User: The target is the sulfur carrier subunit of bacterial molybdopterin synthase, and the binder is a nanobody.

Target sequence: MTRVTLQYYAQLREQAGASSEQVSTSASTLRDLYAELQARHGFSLPVDALKVAVNTQFSDWNRLLAEGDTVVFIPPVAGG

Starting nanobody: EVQLVESGGGVVQPGGSLRLSCAASGFPLSSYSVYWYRQAAGIERELIASIIFGPLRIYVKSVKGRFTISRDNSENTMYLQMNSLRAEDTGLYYCAKDKDSDDWFGFEDSSGIDYWGQGTLVTVSS

Modelled complex:
Amino acid sequence: MTRVTLQYYAQLREQAGASSEQVSTSASTLRDLYAELQARHGFSLPVDALKVAVNTQFSDWNRLLAEGDTVVFIPPVAGG
Amino acid sequence: EVQLVESGGGVVQPGGSLRLSCAASGFPLSSYSVYWYRQAAGIERELIASIIFGPLRIYVKSVKGRFTISRDNSENTMYLQMNSLRAEDTGLYYCAKDKDSDDWFGFEDSSGIDYWGQGTLVTVSS
Repeated sequence: MTRVTLQYYAQLREQAGASSEQVSTSASTLRDLYAELQARHGFSLPVDALKVAVNTQFSDWNRLLAEGDTVVFIPPVAGG
Repeated sequence: EVQLVESGGGVVQPGGSLRLSCAASGFPLSSYSVYWYRQAAGIERELIASIIFGPLRIYVKSVKGRFTISRDNSENTMYLQMNSLRAEDTGLYYCAKDKDSDDWFGFEDSSGIDYWGQGTLVTVSS
């Protein structure tokens, strides 16, 4: 289990019902983490519509999670 | 009229520091996503740092930990503090404004960029 912090913005914040969340996850990559959170919160955006950043650095979706990471999924402008 | 004017470029040795400024007029910086791009000779402009969704600052891997983007809304000015400069940081540095407030678009091919500055030259050489 890896503990990470999510910061949510725009449409994702609305759908999560929170601006931030700390999770313990068995996901190994950012892509797997998003799939888990998407299922949990009902996020409507697919991975292809998003960018992702970890610890204030743009990242690819194959990056492995590390303990204490802060992860931001970056949605497009005002989904609606 | 919207204008962005970069300044602060110059010649520095490897390992040195520079602070770039981007003075904006005609719009409030606080209302828009803003970016620093750079362009080395013979290649396309590349994004290096951003302020999006209001306070969120995000960097590309090549500059993370060395560069810091910031904004002073009372002076309507954005800054890029560049430390630990390397020869590969040589290039023309541009500030840029997104077309819409807090929009994400335009990072990769600058298609979401509304206005550019003229650029300020940074040369890192021994």

Where do they meet?

Expert: The site spans the target's strand residues Lys51, Ala53, Val72 and Ile74, loops around Tyr9 and Asn55 to Phe58, and the stretch from Pro75 to Ala78. The nanobody reaches it with CDR2, CDR3 and some framework. Numbering is sequential along each chain, with no antibody scheme. All structures and binding effects here are computed predictions, not measurements.

User: What does Phe53Val + Trp104Val + Phe105Tyr + Glu108Asp do to the nanobody?

Expert: The three aromatics cover target Tyr9, Lys51 and Ile74 to Val77, and Glu108 forms a salt bridge with that lysine. The modelled interface deteriorates sharply, leaving no reliable pose. Shrinking several contacting side chains together probably removes too much packing.

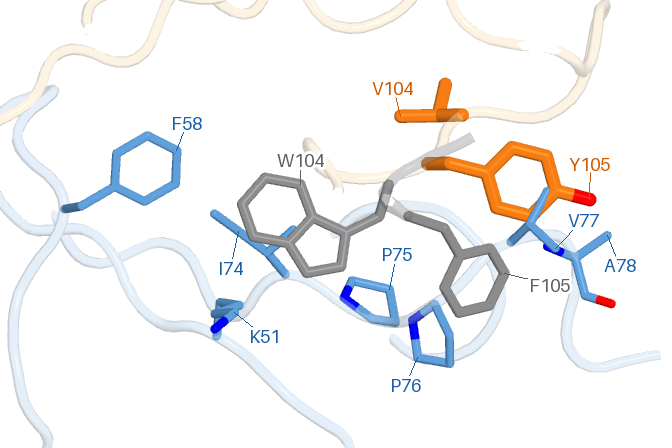
Trp104Val + Phe105Tyr is overlaid on the parent's pose near target Ile74 to Val77, with old side chains gray, new ones orange and target residues blue. In every panel, a dashed line is a polar contact in that particular model; the text goes by what most predictions agree on, which may be fewer bonds.

User: And Tyr59Ser + Trp104Phe?

Expert: Tyr59 makes backbone hydrogen bonds with target Thr56 and Phe58, while Trp104 rests against target Lys51, Ile74 and Pro76. There is a large deterioration in the model. Ser59 keeps the bonds, but Phe104 reaches only Ile74, and binder Ile52, Lys61 and Lys64 lose contacts, suggesting wider loosening.

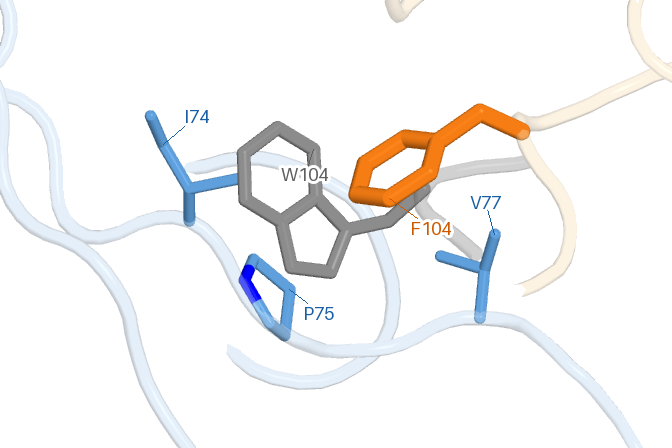
Trp104Phe is shown by target Ile74, Pro75 and Val77, with the parent overlaid on the new pose.

User: What about Phe53Ile + Arg57Lys + Phe105Pro?

Expert: Phe53 meets target Tyr9, Ile74 and Pro75, Arg57 grazes target Thr56, and Phe105 covers target Pro76 and Val77. The modelled interface deteriorates greatly. Neither Ile53 nor Pro105 holds a contact, and the salt bridge to target Lys51 disappears. Proline may also distort CDR3.

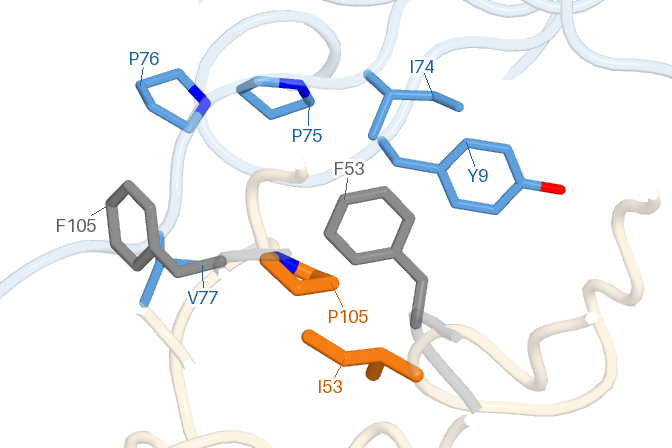
Phe53Ile + Phe105Pro appears beside target Tyr9 and Ile74 to Val77.

User: How does Ser50Gly + Phe105Ser fare?

Expert: Ser50 brushes target Phe58, and Phe105 lies on target Pro76 and Val77. The modelled interface deteriorates. Gly50 has no stable contact and Ser105 only skims Val77. Contacts shift both ways elsewhere, but binder Ile58 leaving target Gln57 and Ile74 may contribute.

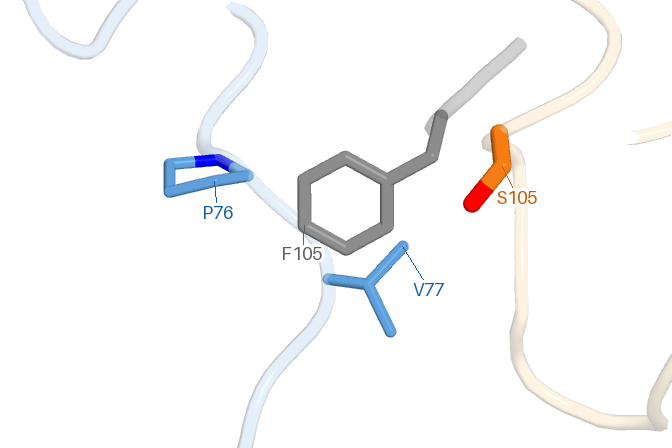
Phe105Ser is shown with target Pro76 and Val77.

User: What happens with Ile52Trp + Leu56Glu + Trp104Arg + Phe107Tyr?

Expert: Ile52 and Trp104 share target Ile74, Leu56 touches target Tyr9, and Phe107 meets target Phe58. Deterioration is severe, and the model cannot place the binder with confidence. Added bulk and charge plausibly suit these hydrophobic contacts poorly.

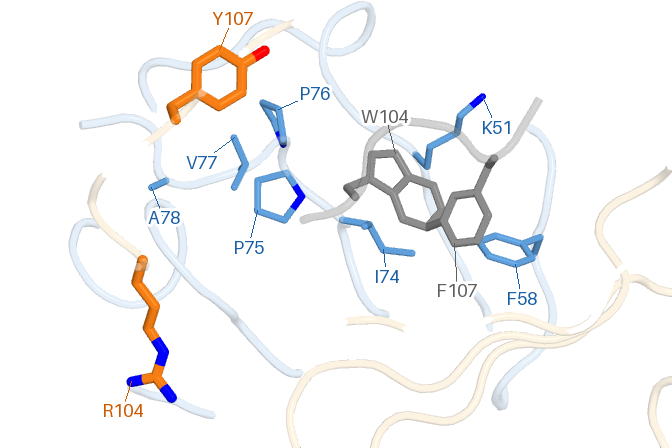
Trp104Arg + Phe107Tyr is overlaid on the parent's pose near target Lys51, Phe58 and Ile74.

User: And Ile58Asn + Trp104Tyr?

Expert: Binder Ile58 nestles among target Ala53, Gln57, Phe58 and Ile74, and Trp104 also touches Ile74. The modelled interface deteriorates badly, with no dependable pose. Burying a polar amide at 58 could be costly, though its effect isn't isolated.

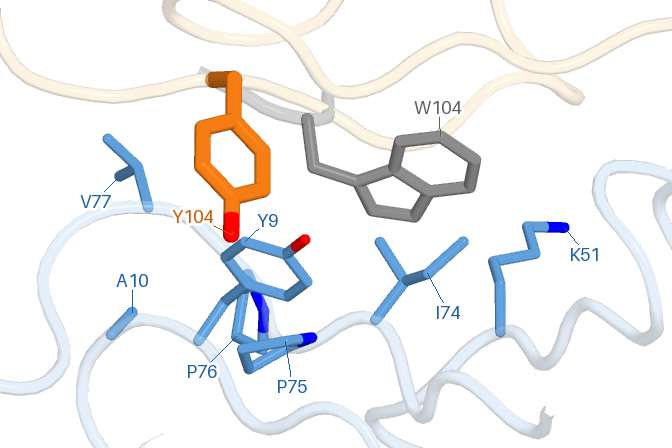
Trp104Tyr is overlaid on the parent's pose near target Lys51, Ile74 and Pro76.

User: What comes of Tyr59Asp + Asp103Ile + Phe107Leu?

Expert: Tyr59 pairs with the target's backbone, Asp103 touches target Val77, and Phe107 leans on target Phe58. The modelled interface deteriorates steeply. The pose is too uncertain for contacts to explain why.

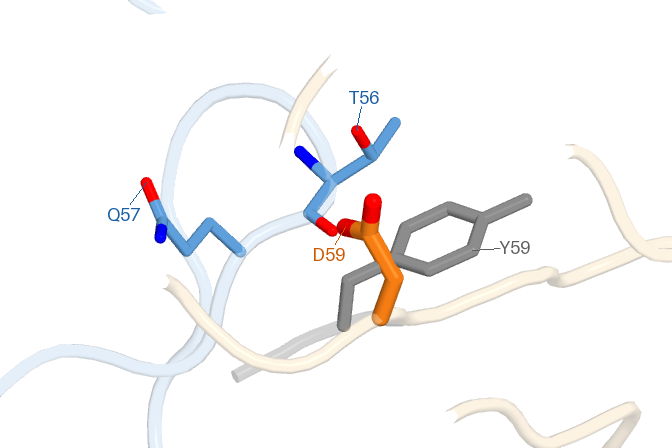
Tyr59Asp appears beside target Thr56 and Gln57.

User: How about Ile52Val + Asp103Trp?

Expert: The old residues touch target Ile74 and Val77, respectively. This variant brings a large deterioration in the model. Val52 loses its contact, Trp103 lies against target Lys51 and Ile74, and binder Phe105 leaves target Pro76. The new ring may displace its CDR3 neighbours.

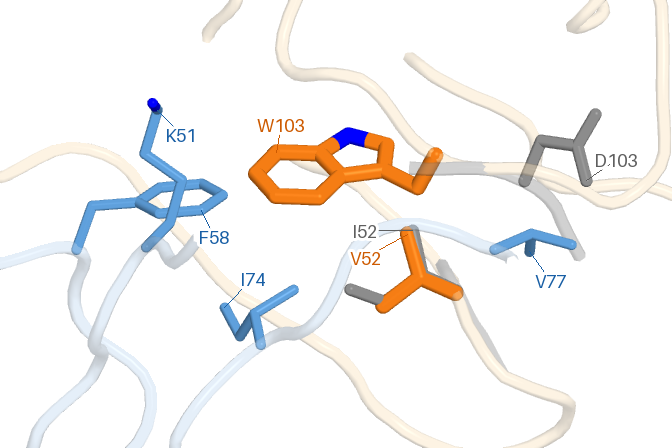
Ile52Val + Asp103Trp is shown with target Lys51, Phe58, Ile74 and Val77.

User: And Gly54Asp + Pro55Gly + Phe105Val?

Expert: Gly54 and Pro55 have no lasting contacts, whereas Phe105 covers target Pro76 and Val77. The modelled interface improves, so this becomes the parent sequence, the base for further edits. Asp54 grazes target Tyr9 and Arg13, and Val105 skims target Ile74 to Pro76. Binder Phe107 gains Ile74 as Trp104 leaves it and target Lys51. The loops may settle more comfortably, but no single edit can take credit.

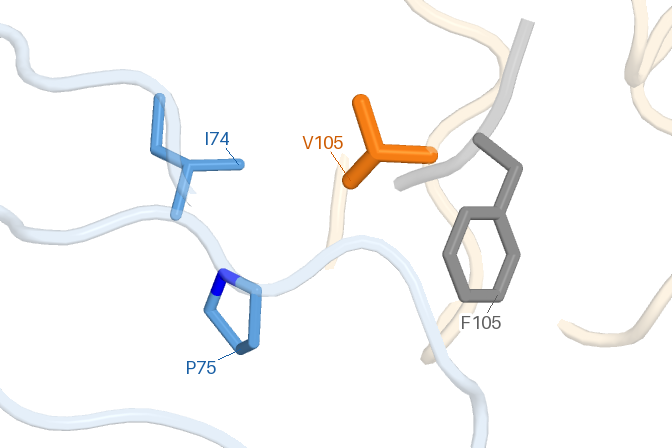
Phe105Val is shown by target Ile74 and Pro75, with the previous binder overlaid on the new pose.

User: What does Asp54Asn + Leu56Phe + Asp103Ser + Trp104Ala do?

Expert: Asp54 brushes target Tyr9 and Arg13, Leu56 sits on target Tyr9 and Val72, and Asp103 and Trp104 span target Pro76 to Ala78. The modelled interface deteriorates sharply and has no trustworthy pose. Crowding at 56 is one possible cause.

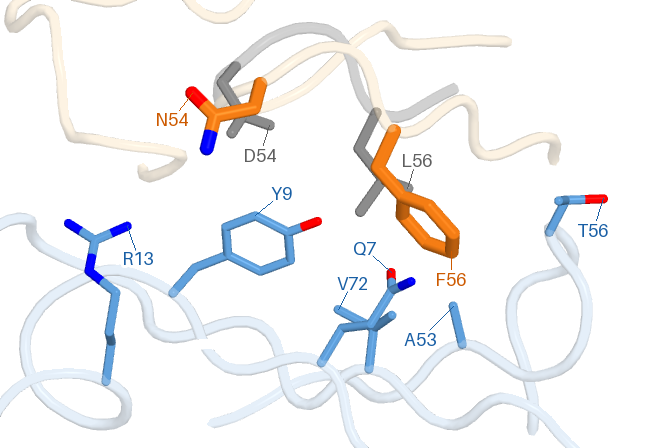
Asp54Asn + Leu56Phe appears near target Tyr9, Arg13 and Val72.

User: And Ile58Leu + Trp104Leu?

Expert: Ile58 contacts target Ala53, Gln57, Phe58 and Ile74, and Trp104 contacts target Pro76 and Val77. The modelled interface is essentially unchanged, so the parent sequence stays. Leu58 trades target Gln57 for Thr56, while Leu104 only brushes Pro76 to Ala78. Leucine apparently preserves the hydrophobic fit at 58.

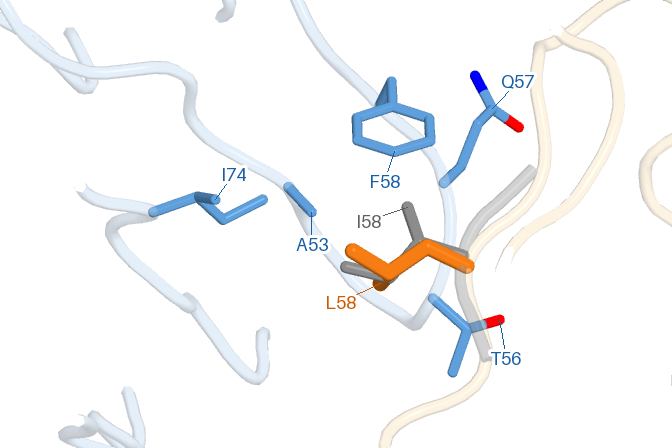
Ile58Leu is shown among target Ala53, Thr56, Gln57, Phe58 and Ile74.

User: What about Leu56Asp + Val105Leu + Phe107Leu?

Expert: Leu56 covers target Tyr9 and Val72, Val105 skims target Ile74 to Pro76, and Phe107 meets target Lys51 and Ile74. A major deterioration follows, with no convincing modelled pose. I suspect the carboxylate at 56, which would face nonpolar surface.

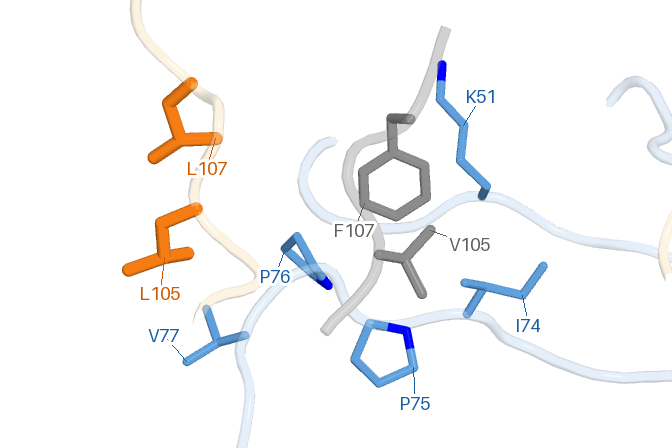
Val105Leu + Phe107Leu is overlaid on the parent's pose near target Lys51 and Ile74 to Val77.

User: How does Ser50Thr + Leu56Gly fare?

Expert: Ser50 lightly touches target Phe58, and Leu56 bridges target Tyr9 and Val72. The modelled interface deteriorates greatly. Thr50 now presses on Phe58 and binder Ile52 reaches Tyr9, but Gly56 merely grazes that tyrosine and binder Phe53 loses target Ile74. Removing leucine's side chain probably outweighs the gains.

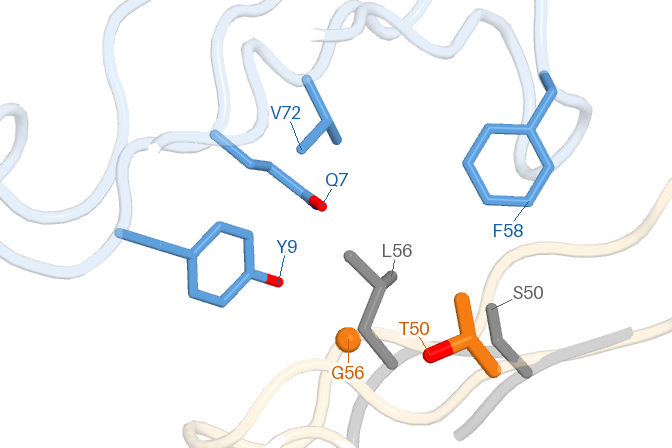
Ser50Thr + Leu56Gly appears with target Gln7, Tyr9, Phe58 and Val72.

User: And Ile58Leu + Ser101Pro + Val105Asp + Phe107Leu?

Expert: Ile58 occupies the patch around target Phe58, Ser101 has no stable contact, Val105 skims target Ile74 to Pro76, and Phe107 meets target Lys51 and Ile74. Here the modelled interface improves, giving a new parent sequence. Leu58 touches target Thr56, Phe58 and Ile74, Asp105 reaches target Val77, and Leu107 lies on Phe58. Pro101 makes no steady contact but might stiffen CDR3. The contributions can't be separated.

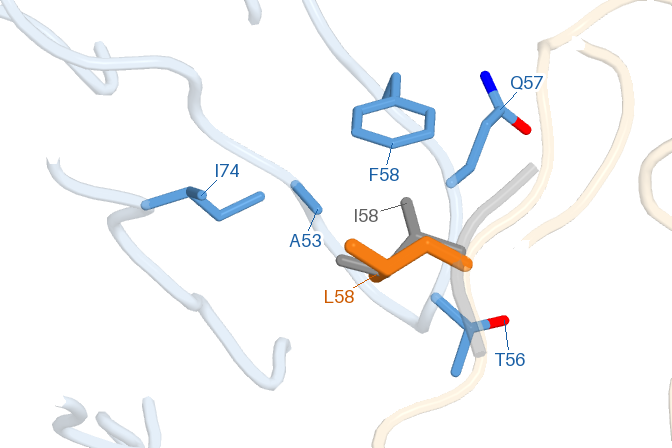
Ile58Leu is shown beside target Ala53, Thr56, Phe58 and Ile74.

User: What happens with Asp54Lys + Trp104Leu?

Expert: Asp54 now has no persistent contact. Trp104 touches target Ala10 and Pro75 to Val77, and hydrogen bonds to Pro75's backbone. The modelled interface improves, and both edits join the parent sequence. Lys54 has no steady partner, and Leu104 keeps only Val77, which binder Asp103 and Asp105 release. However, binder Ile52 regains target Ile74 and Leu58 gains target Ala53, so CDR2 may seat better.

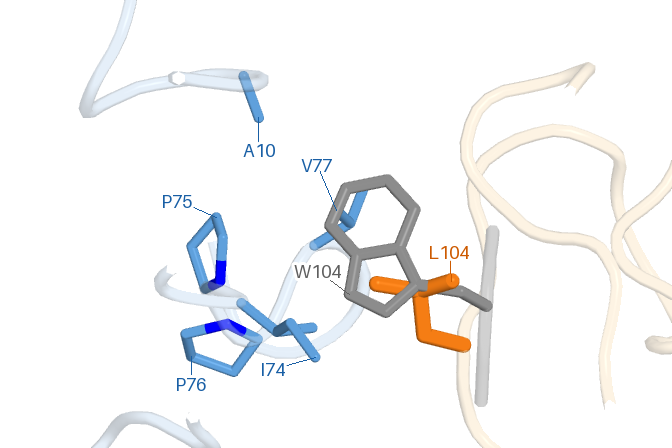
Trp104Leu appears with target Ala10 and Ile74 to Val77.

User: And Tyr59Asn + Asp105Thr + Leu107Ile?

Expert: Besides its backbone bonds, Tyr59 rests on target Thr56. Asp105 lacks a stable contact, and Leu107 touches target Lys51 and Phe58. The modelled interface deteriorates severely. Thr105 and Ile107 behave like their predecessors, while Asn59 keeps only the backbone bonds. Binder Lys61 gains a salt bridge to target Asp60, but it and Lys64 lose their packing on the target's Thr56 and Gln57 loop. The tyrosine ring may help organize this edge.

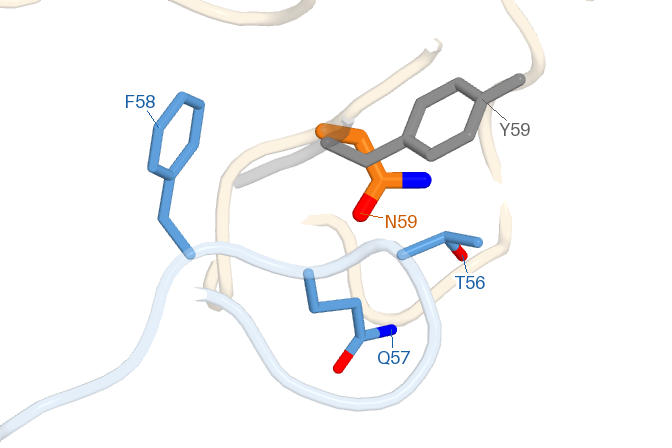
Tyr59Asn is shown with target Thr56, Gln57 and Phe58.

User: What about Asp103Ser + Glu108Leu?

Expert: Asp103 has no steady partner, and Glu108 lies against target Lys51. The modelled interface deteriorates. Ser103 picks up target Val77, Leu108 hardly reaches Lys51, and binder Tyr59 loses its packing on target Thr56. These contacts don't single out a cause.

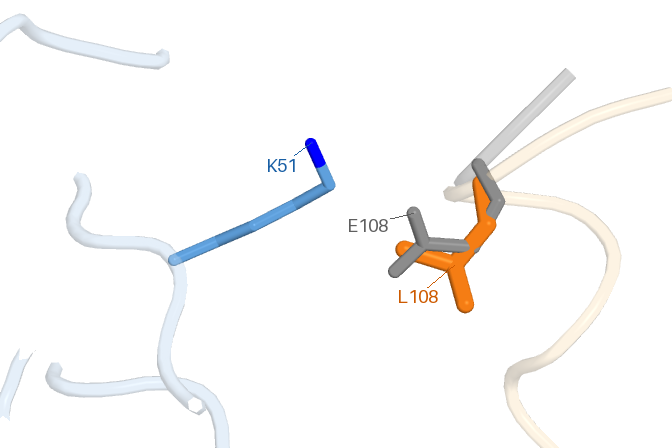
Glu108Leu appears beside target Lys51.

User: And Ser31Glu + Glu108Leu?

Expert: Ser31, in CDR1, makes no consistent contact, while Glu108 touches target Lys51. The modelled interface holds about level, and the parent sequence is kept. Glu31 finds no partner, Leu108 grazes Lys51, and binder Tyr59 again loses its packing. This suggests Asp103Ser hurt the previous variant, unless Glu31 compensates here.

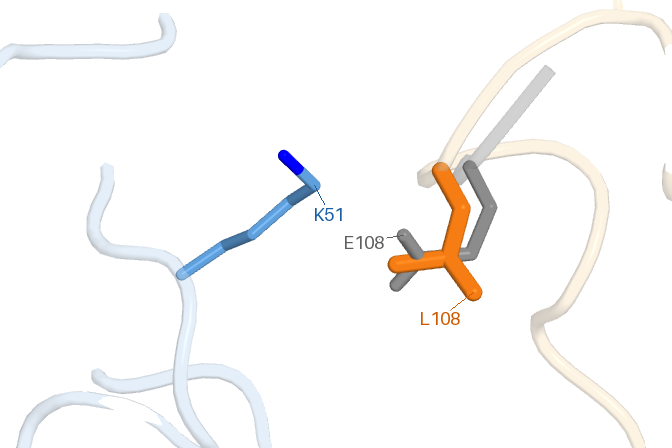
Glu108Leu is shown with target Lys51.

User: What does Asp102Ile + Leu107Lys + Glu108Tyr do?

Expert: Asp102 brushes target Val77 and Ala78, Leu107 touches target Lys51 and Phe58, and Glu108 shares that lysine. The modelled interface deteriorates, and the pose moves. Ile102 and Lys107 hold no contacts, Tyr108 lands on target Pro76 and Val77, and binder Tyr35 bonds to the backbone of target Ala78 and Gly79. Binder Ile52 and Leu104 lose their packing. Repulsion between Lys107 and target Lys51 may drive the shift.

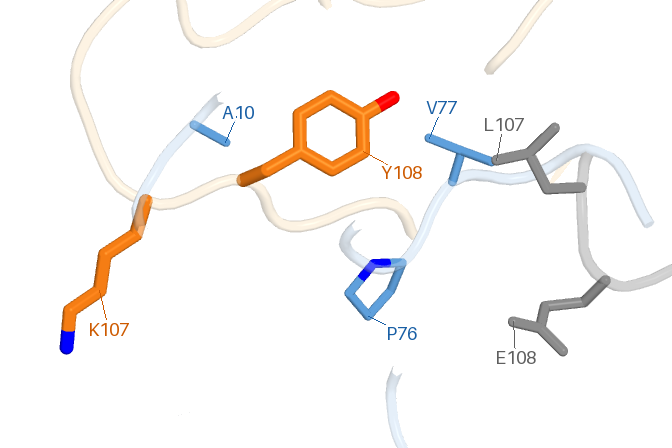
Leu107Lys + Glu108Tyr is shown by target Ala10, Pro76 and Val77, with the parent overlaid on the new pose.

User: Which design is best overall?

Expert: It carries Gly54Lys + Pro55Gly + Ile58Leu + Ser101Pro + Trp104Leu + Phe105Asp + Phe107Leu. Its interface is confidently modelled and greatly improved over the start.

Final sequence: EVQLVESGGGVVQPGGSLRLSCAASGFPLSSYSVYWYRQAAGIERELIASIIFKGLRLYVKSVKGRFTISRDNSENTMYLQMNSLRAEDTGLYYCAKDKDPDDLDGLEDSSGIDYWGQGTLVTVSS

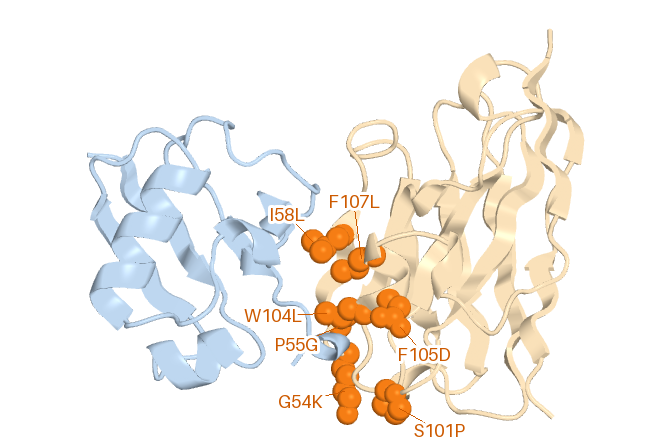
The whole final complex shows the target in pale blue, the binder in pale orange and side chains changed from the start as orange spheres.

User: So what does this target want from a binder?

Expert: The predictions favor a hydrophobic CDR2: Ile52 and Phe53 on target Ile74, Phe53 and Leu56 on target Tyr9, and leucine or isoleucine at 58 against target Ala53 and Phe58. Binder Tyr59 pairs with the backbone of target Thr56 and Phe58, while framework Leu47, Lys61 and Lys64 support the same loop.

In CDR3, they favor moderate hydrophobic side chains in the final context, with Leu104 on target Val77 and Leu107 on target Lys51 and Phe58. The starting aromatics there are replaceable, given suitable accompanying edits. Glu108 touches Lys51 but seems less essential.

The predictions argue against charge or glycine at binder position 56, asparagine at 58, small polar residues at 59, resizing 52 or 53, and lysine at 107. Each came with other edits, so these cautions are inferences.